Substitutions in a minibinder against a Streptomyces PqqD family protein

The target was a PqqD family protein from Streptomyces.

Target sequence: MSDSAQLPAARVPRIPLNVRLRRHRGRHLAIGYEHALELSETAVFIWQRVDGRTDVATLAEAVSAEYGIGADEAAADVLELLQELAGHQLLVWEDQDGGAPA

Starting binder sequence: HSSRSFFFLLNYYSPFEALLQILKESDDGEDSISEEEFEKIKEELEKAKAAGDKEAGKSIFRRAYLKYILPPQ

Backbone model:
């Protein structure tokens, strides 16, 4: 068993207090201090479920059910989106010392 | 189709561009910025950019951001 395979799906994302999702002419803009990204409707579905208490596995279950894709594919897609958002300072991981990302 | 074909990030914006777009669109709302205040913020951001004064630009941006993007809940 690989620790890295379980850690990504167990990670919990949170939207920083300074980040907002706003609508502009039917387009969705996630904006923060350093970056802004336009999100697709599918990305907004995930964004709206990020609450600082829901892990990637649970988000992936929601995506799988809503869009009819396999659980493993949904988890990979969700993780890729969340990692992109984190790289633009639009999302942080709710990890502690005891649950540090490895 | 594992890599992002299902979940596209459609565009990347500078935060200044995104701020101005959002402020412009919200002119219809009760909490919307006045046209006069919008033009003032835009002019100040443009002056800071032209001067290469990144700290002034960040200060102007954060003040407008706090007032119009992060209103008290």

All structures and binding outcomes described here were predicted by computation, and none was measured.

The first candidate carried I22V in the binder's first helix, where isoleucine lay against target R22, L29 and I31. The predicted consequence was weaker binding than that of the starting design, which remained the baseline. Valine reached only I31, suggesting that the shorter side chain covered this patch less well.

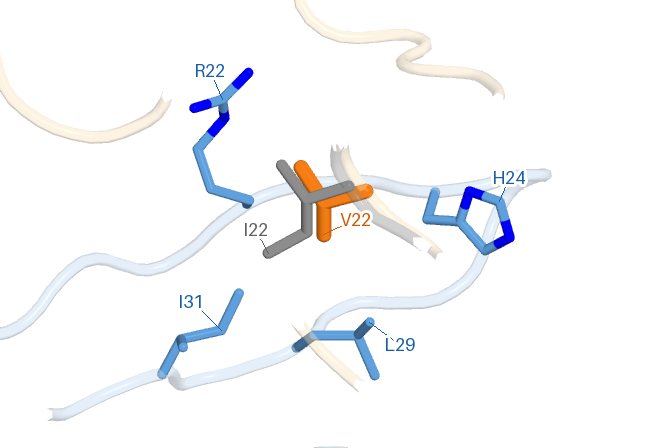
I22V beside target R22, L29 and I31, with the old side chain gray, the new one orange and target residues blue. Only one of the repeated predictions is pictured each time, with dashes for its possible hydrogen bonds; some don't hold up in repeat predictions, and the text doesn't count them.

P15Y replaced a first-helix proline that rested on target Y33 and E34. This candidate was modelled as a far weaker binder than the baseline. No reliable bound arrangement emerged, so contacts could not explain the loss, though the site may lack room for a large ring.

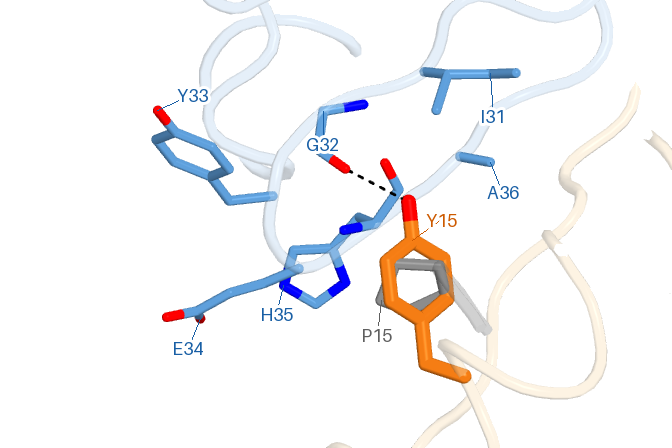
P15Y with target Y33, E34 and H35.

F8Y changed a residue in the binder's opening loop that made backbone hydrogen bonds with target S40. Predicted binding was on par with the baseline, and F8 stayed. Tyrosine kept the backbone pairing, lay against target T42, A43, I46, D77 and L81, and hydrogen-bonded to D77. That bond may only have repaid the cost of removing water from the hydroxyl.

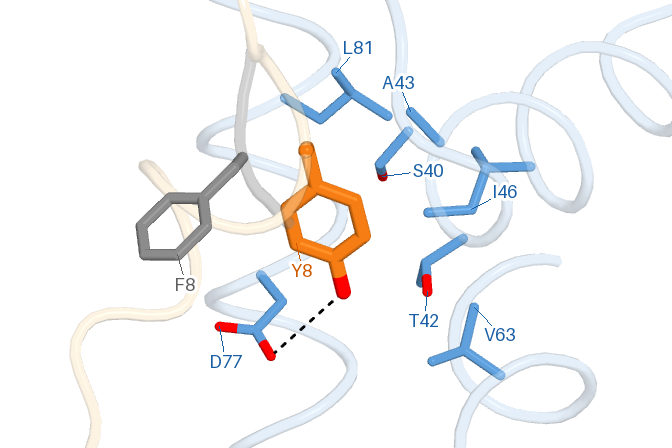
F8Y among target S40, T42, I46, D77 and L81.

The next candidate combined P15I, beside target Y33 and E34, with L70Y, at a loop leucine touching target N18 and R20. The pair seemed to diminish predicted affinity greatly, and the binder could not be placed with confidence. The resemblance to P15Y pointed to the lost proline, although L70Y may have contributed.

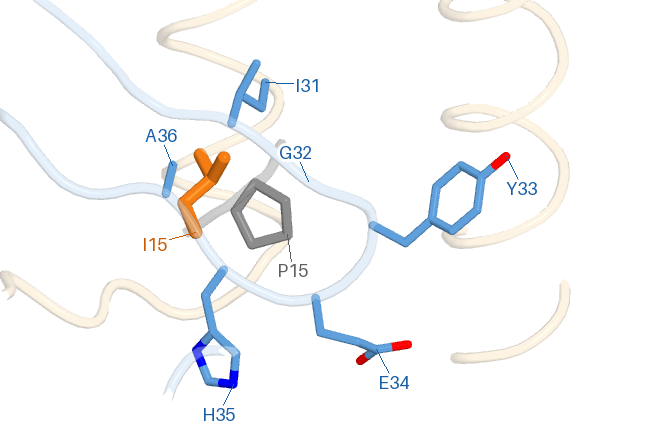
P15I, laid onto the earlier design's pose, near target Y33, E34 and H35.

S2N, at a loop serine that only grazed target E80, was paired with I22V, at the isoleucine covering target R22, L29 and I31. The computed consequence was weakened binding. Binder N2 found no lasting partner, while V22 kept R22 and I31. As with I22V alone, the missing L29 contact was a plausible cause.

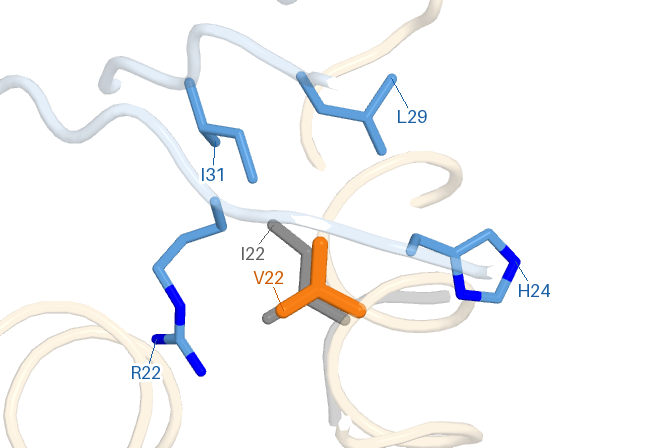
I22V with target R22, H24, L29 and I31.

F8M came with I69V. Binder F8 had paired with the backbone of target S40, while binder I69, in the third helix, touched target R20 and made a backbone hydrogen bond to R22. The candidate was predicted to be a weaker binder than the baseline. Those contacts survived, and methionine lay against target I46, D77 and L81, so the contacts did not explain the decline.

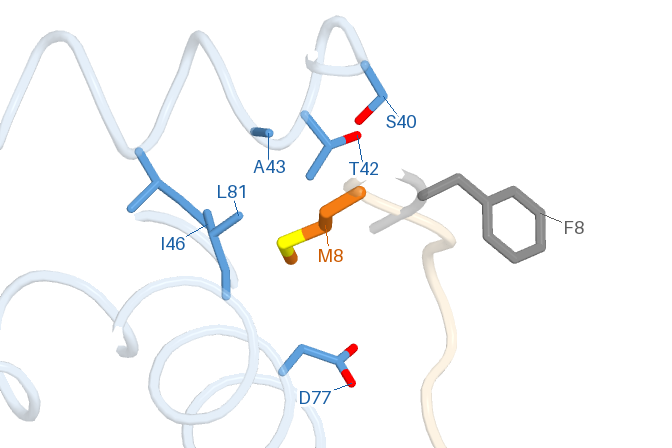
F8M near target S40, I46, D77 and L81.

Q21R replaced a first-helix glutamine that leaned on target H24 and made a backbone hydrogen bond to it. Modelled binding was stronger, and this candidate became the baseline. Arginine kept the same contacts, while binder N11 settled against target E38 and binder E25 against target R25. The benefit may therefore have come indirectly, through a small adjustment in fit.

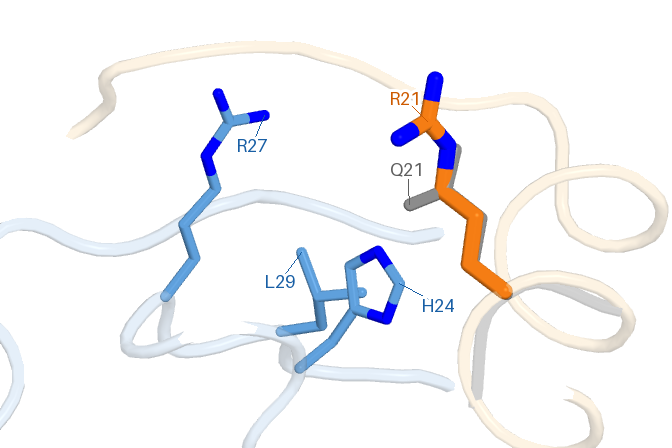
Q21R beside target H24, R27 and L29.

R4G, I22V and I69M were then made together. Binder R4, in the opening loop, had formed a salt bridge with target E80; I22 touched target R22, L29 and I31; and I69 met target R20 and R22. The combination seemed to enhance predicted affinity, and all three were carried forward.

Glycine only brushed target E73, D77 and E80, but nearby binder F6 gained contact with target T42 and D77. Valine again lost L29, and methionine lay along target R22. Perhaps a more flexible loop seated F6 better, or methionine compensated for the smaller valine. No substitution could be credited alone, and I22V had been unfavorable by itself.

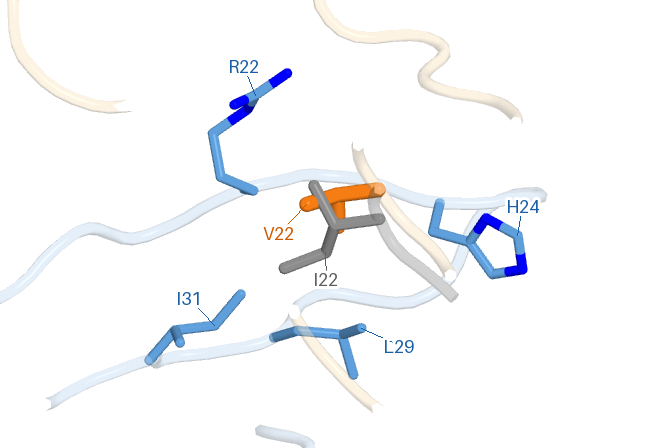
I22V among target R22, H24, L29 and I31.

L9V shortened a loop residue touching target L37 and E84, while F16M changed a first-helix residue with no persistent target contact. The predicted consequence was strengthened binding, and both entered the baseline. Valine kept the same partners and methionine gained none, leaving the gain unexplained by contacts. Valine's preference for extended backbones might have helped the adjoining strand.

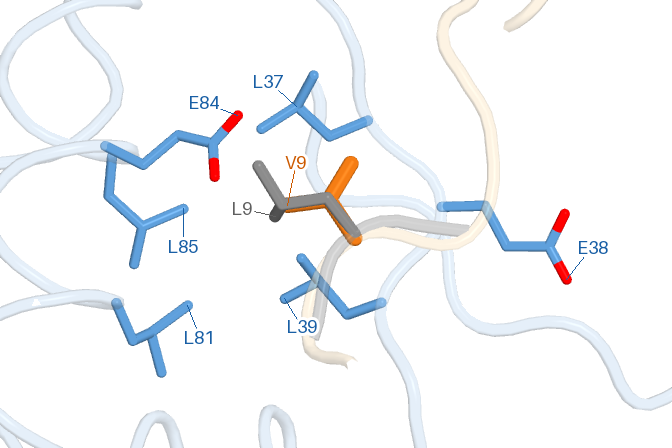
L9V near target L37, L39 and E84.

D27E was combined with F61Y. In this baseline, binder D27 sat in a loop against target R23, H24 and R25, with backbone pairing and a salt bridge to R23 and hydrogen bonds to the backbone from H24 to G26. Binder F61, in the third helix, touched target Y33. The candidate was modelled as a weaker binder. Tyrosine added a hydrogen bond to the backbone of target G32, but glutamate retained only contact with H24 and the bond to R25. Its extra length probably suited this turn poorly.

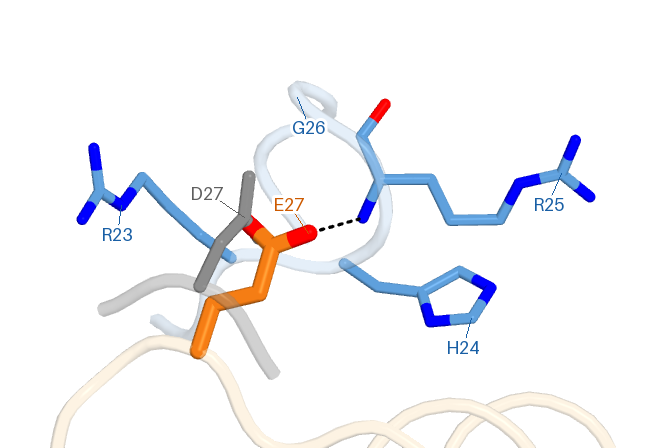
D27E beside target R23, H24, R25 and G26.

F8A, L10S and D27E came next. Binder F8 now nestled among target T42, A43, I46, D77 and L81, the strand residue L10 lay along target E38 to S40, and D27 held the target's R23 to G26 turn. Computed binding was far weaker than the baseline's. Alanine lost the ring's packing and the backbone pairing with S40, serine kept only E38, and glutamate lost R23. Removing hydrophobic bulk probably compounded the loss of the salt bridge.

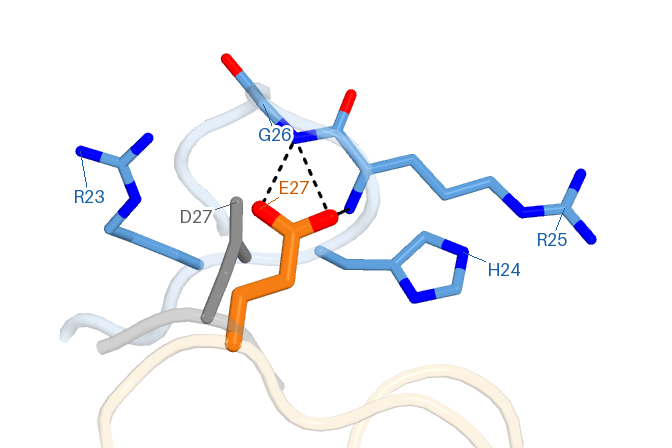
D27E with target R23 through G26.

E25D shortened a loop glutamate that made a backbone hydrogen bond to target H24 and lay against R25 in a salt bridge. It seemed to leave predicted affinity intact, and E25 stayed. Aspartate kept both the bond and the bridge while shifting its packing to H24, suggesting that either acid could serve here.

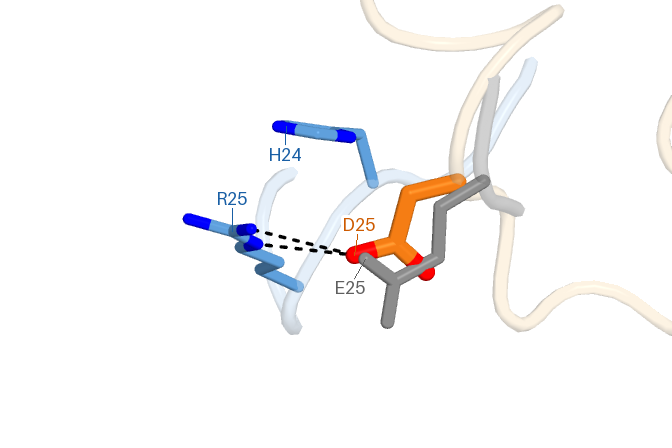
E25D beside target H24 and R25.

Another candidate joined L10N, D27Q and M69W. Binder L10 had lain along target E38 to S40, D27 held the R23 turn, and M69 now met target R20, R22 and I31. The predicted consequence was greatly weakened binding. Asparagine added a hydrogen bond to E38 but lost L39, tryptophan extended to target L29, and glutamine had no stable contact. Losing the aspartate's network plausibly outweighed any gains, though the substitutions were not separated.

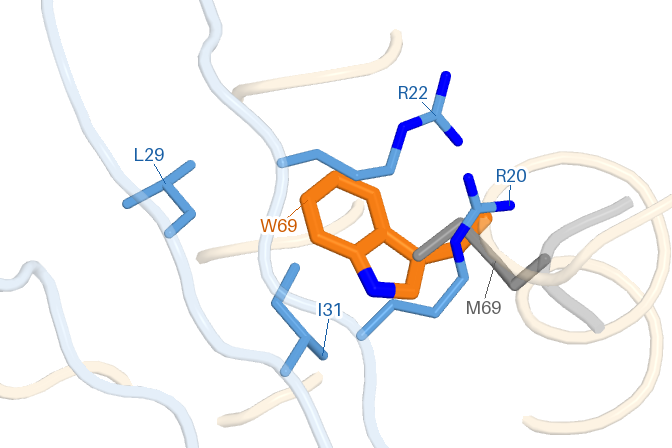
M69W among target R20, R22, L29 and I31.

Y13F, D27E and E30K were tried together. Binder Y13, on the strand, touched target L29, A36 and E38; D27 held the R23 turn; and the loop residue E30 touched target R22 and formed a salt bridge with R20. This candidate was expected to be a weaker binder than the baseline. Phenylalanine kept only L29 and the backbone pairing with A36, glutamate again lost R23, and lysine disengaged, perhaps repelled by the target's arginines.

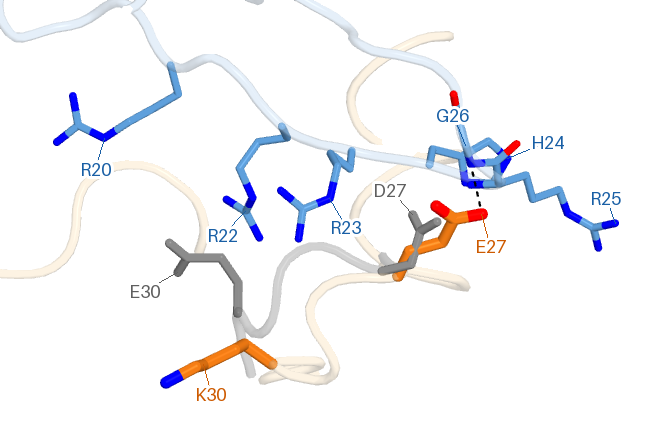
D27E and E30K near target R20, R22, R23 and R25.

L10I altered the strand leucine that paired with the backbone of target E38 and touched E38, L39 and S40. Modelled binding was on par with the baseline, which kept L10. Isoleucine preserved all these contacts, suggesting that the site tolerated either branching pattern.

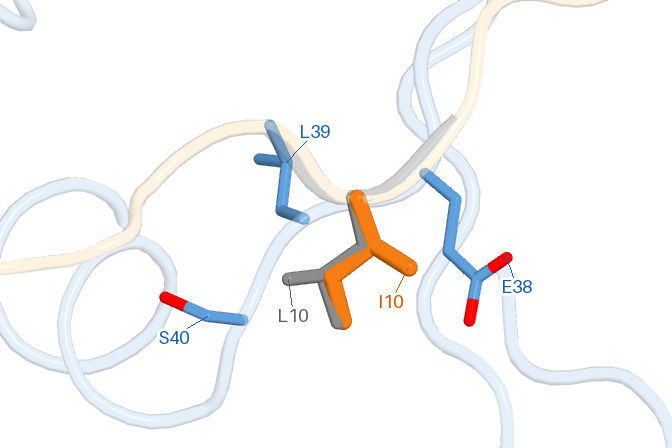
L10I along target E38, L39 and S40.

L10K, D27W and E30Y replaced, respectively, the leucine beside target E38, the aspartate holding the R23 turn and the glutamate bridging to target R20. Together they seemed to diminish predicted affinity. Lysine added a salt bridge to E38, and tryptophan spread over target R22 to H24 and R27 to L29, but tyrosine found no steady partner. The new contacts apparently could not replace the polar interactions of the lost acids.

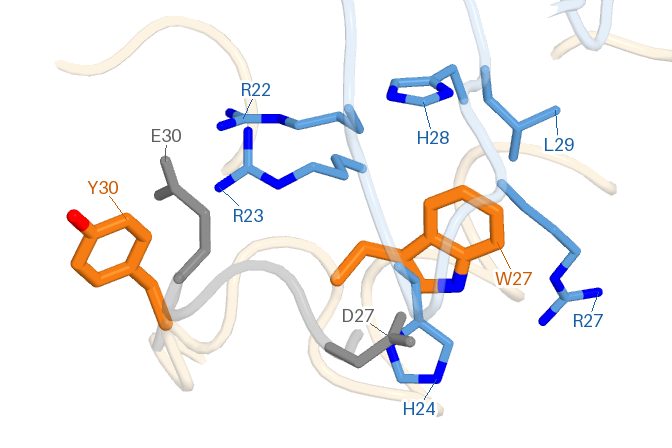
D27W and E30Y near target R22, R23, H24 and L29, with the old binder laid onto the new pose.

The best design overall was the baseline established by L9V and F16M, which also carried R4G, Q21R, I22V and I69M. It was predicted to bind far better than the starting design, with a confidently modelled interface.

Final binder sequence: HSSGSFFFVLNYYSPMEALLRVLKESDDGEDSISEEEFEKIKEELEKAKAAGDKEAGKSIFRRAYLKYMLPPQ

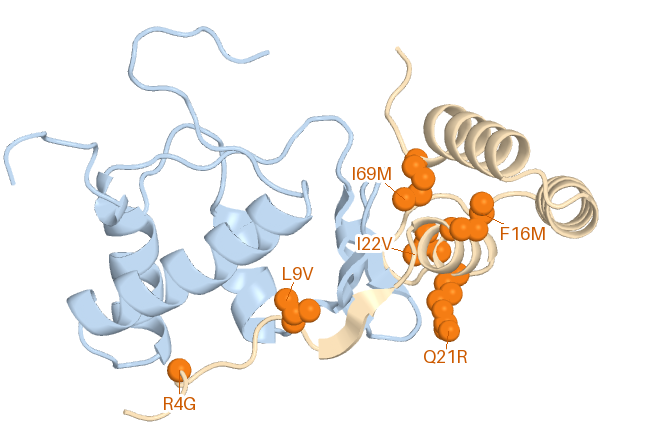
The whole final complex, with the target pale blue, the binder pale orange and side chains that differ from the start as orange spheres.

The predictions favored a binder whose residues 8 to 13 paired with the target backbone at S40, E38 and A36, supported by hydrophobic side chains. Binder F6 and F8 covered the surface around target T42 and D77. Phenylalanine or tyrosine served at binder position 8, and leucine or isoleucine at 10. Further along, the favored design placed P15 against target Y33 to H35, arginine at 21 against target H24, and V22, Y65 and M69 around target I31, although valine at 22 was accepted only alongside R4G and I69M in a design carrying Q21R.

Opposite the target's arginine-rich stretch from R20 to R25, the predictions favored an acidic binder loop: either acid at 25, aspartate at 27 and 28, and glutamate at 30. Position 28 was never varied, and 27 and 30 changed only in combinations, but every candidate that replaced D27 fared worse. The predictions argued against replacing P15 with a bulky residue, shrinking the hydrophobic side chains at 8 and 10, or trading the loop's acids for neutral or positive residues, even when a larger side chain touched more of the target.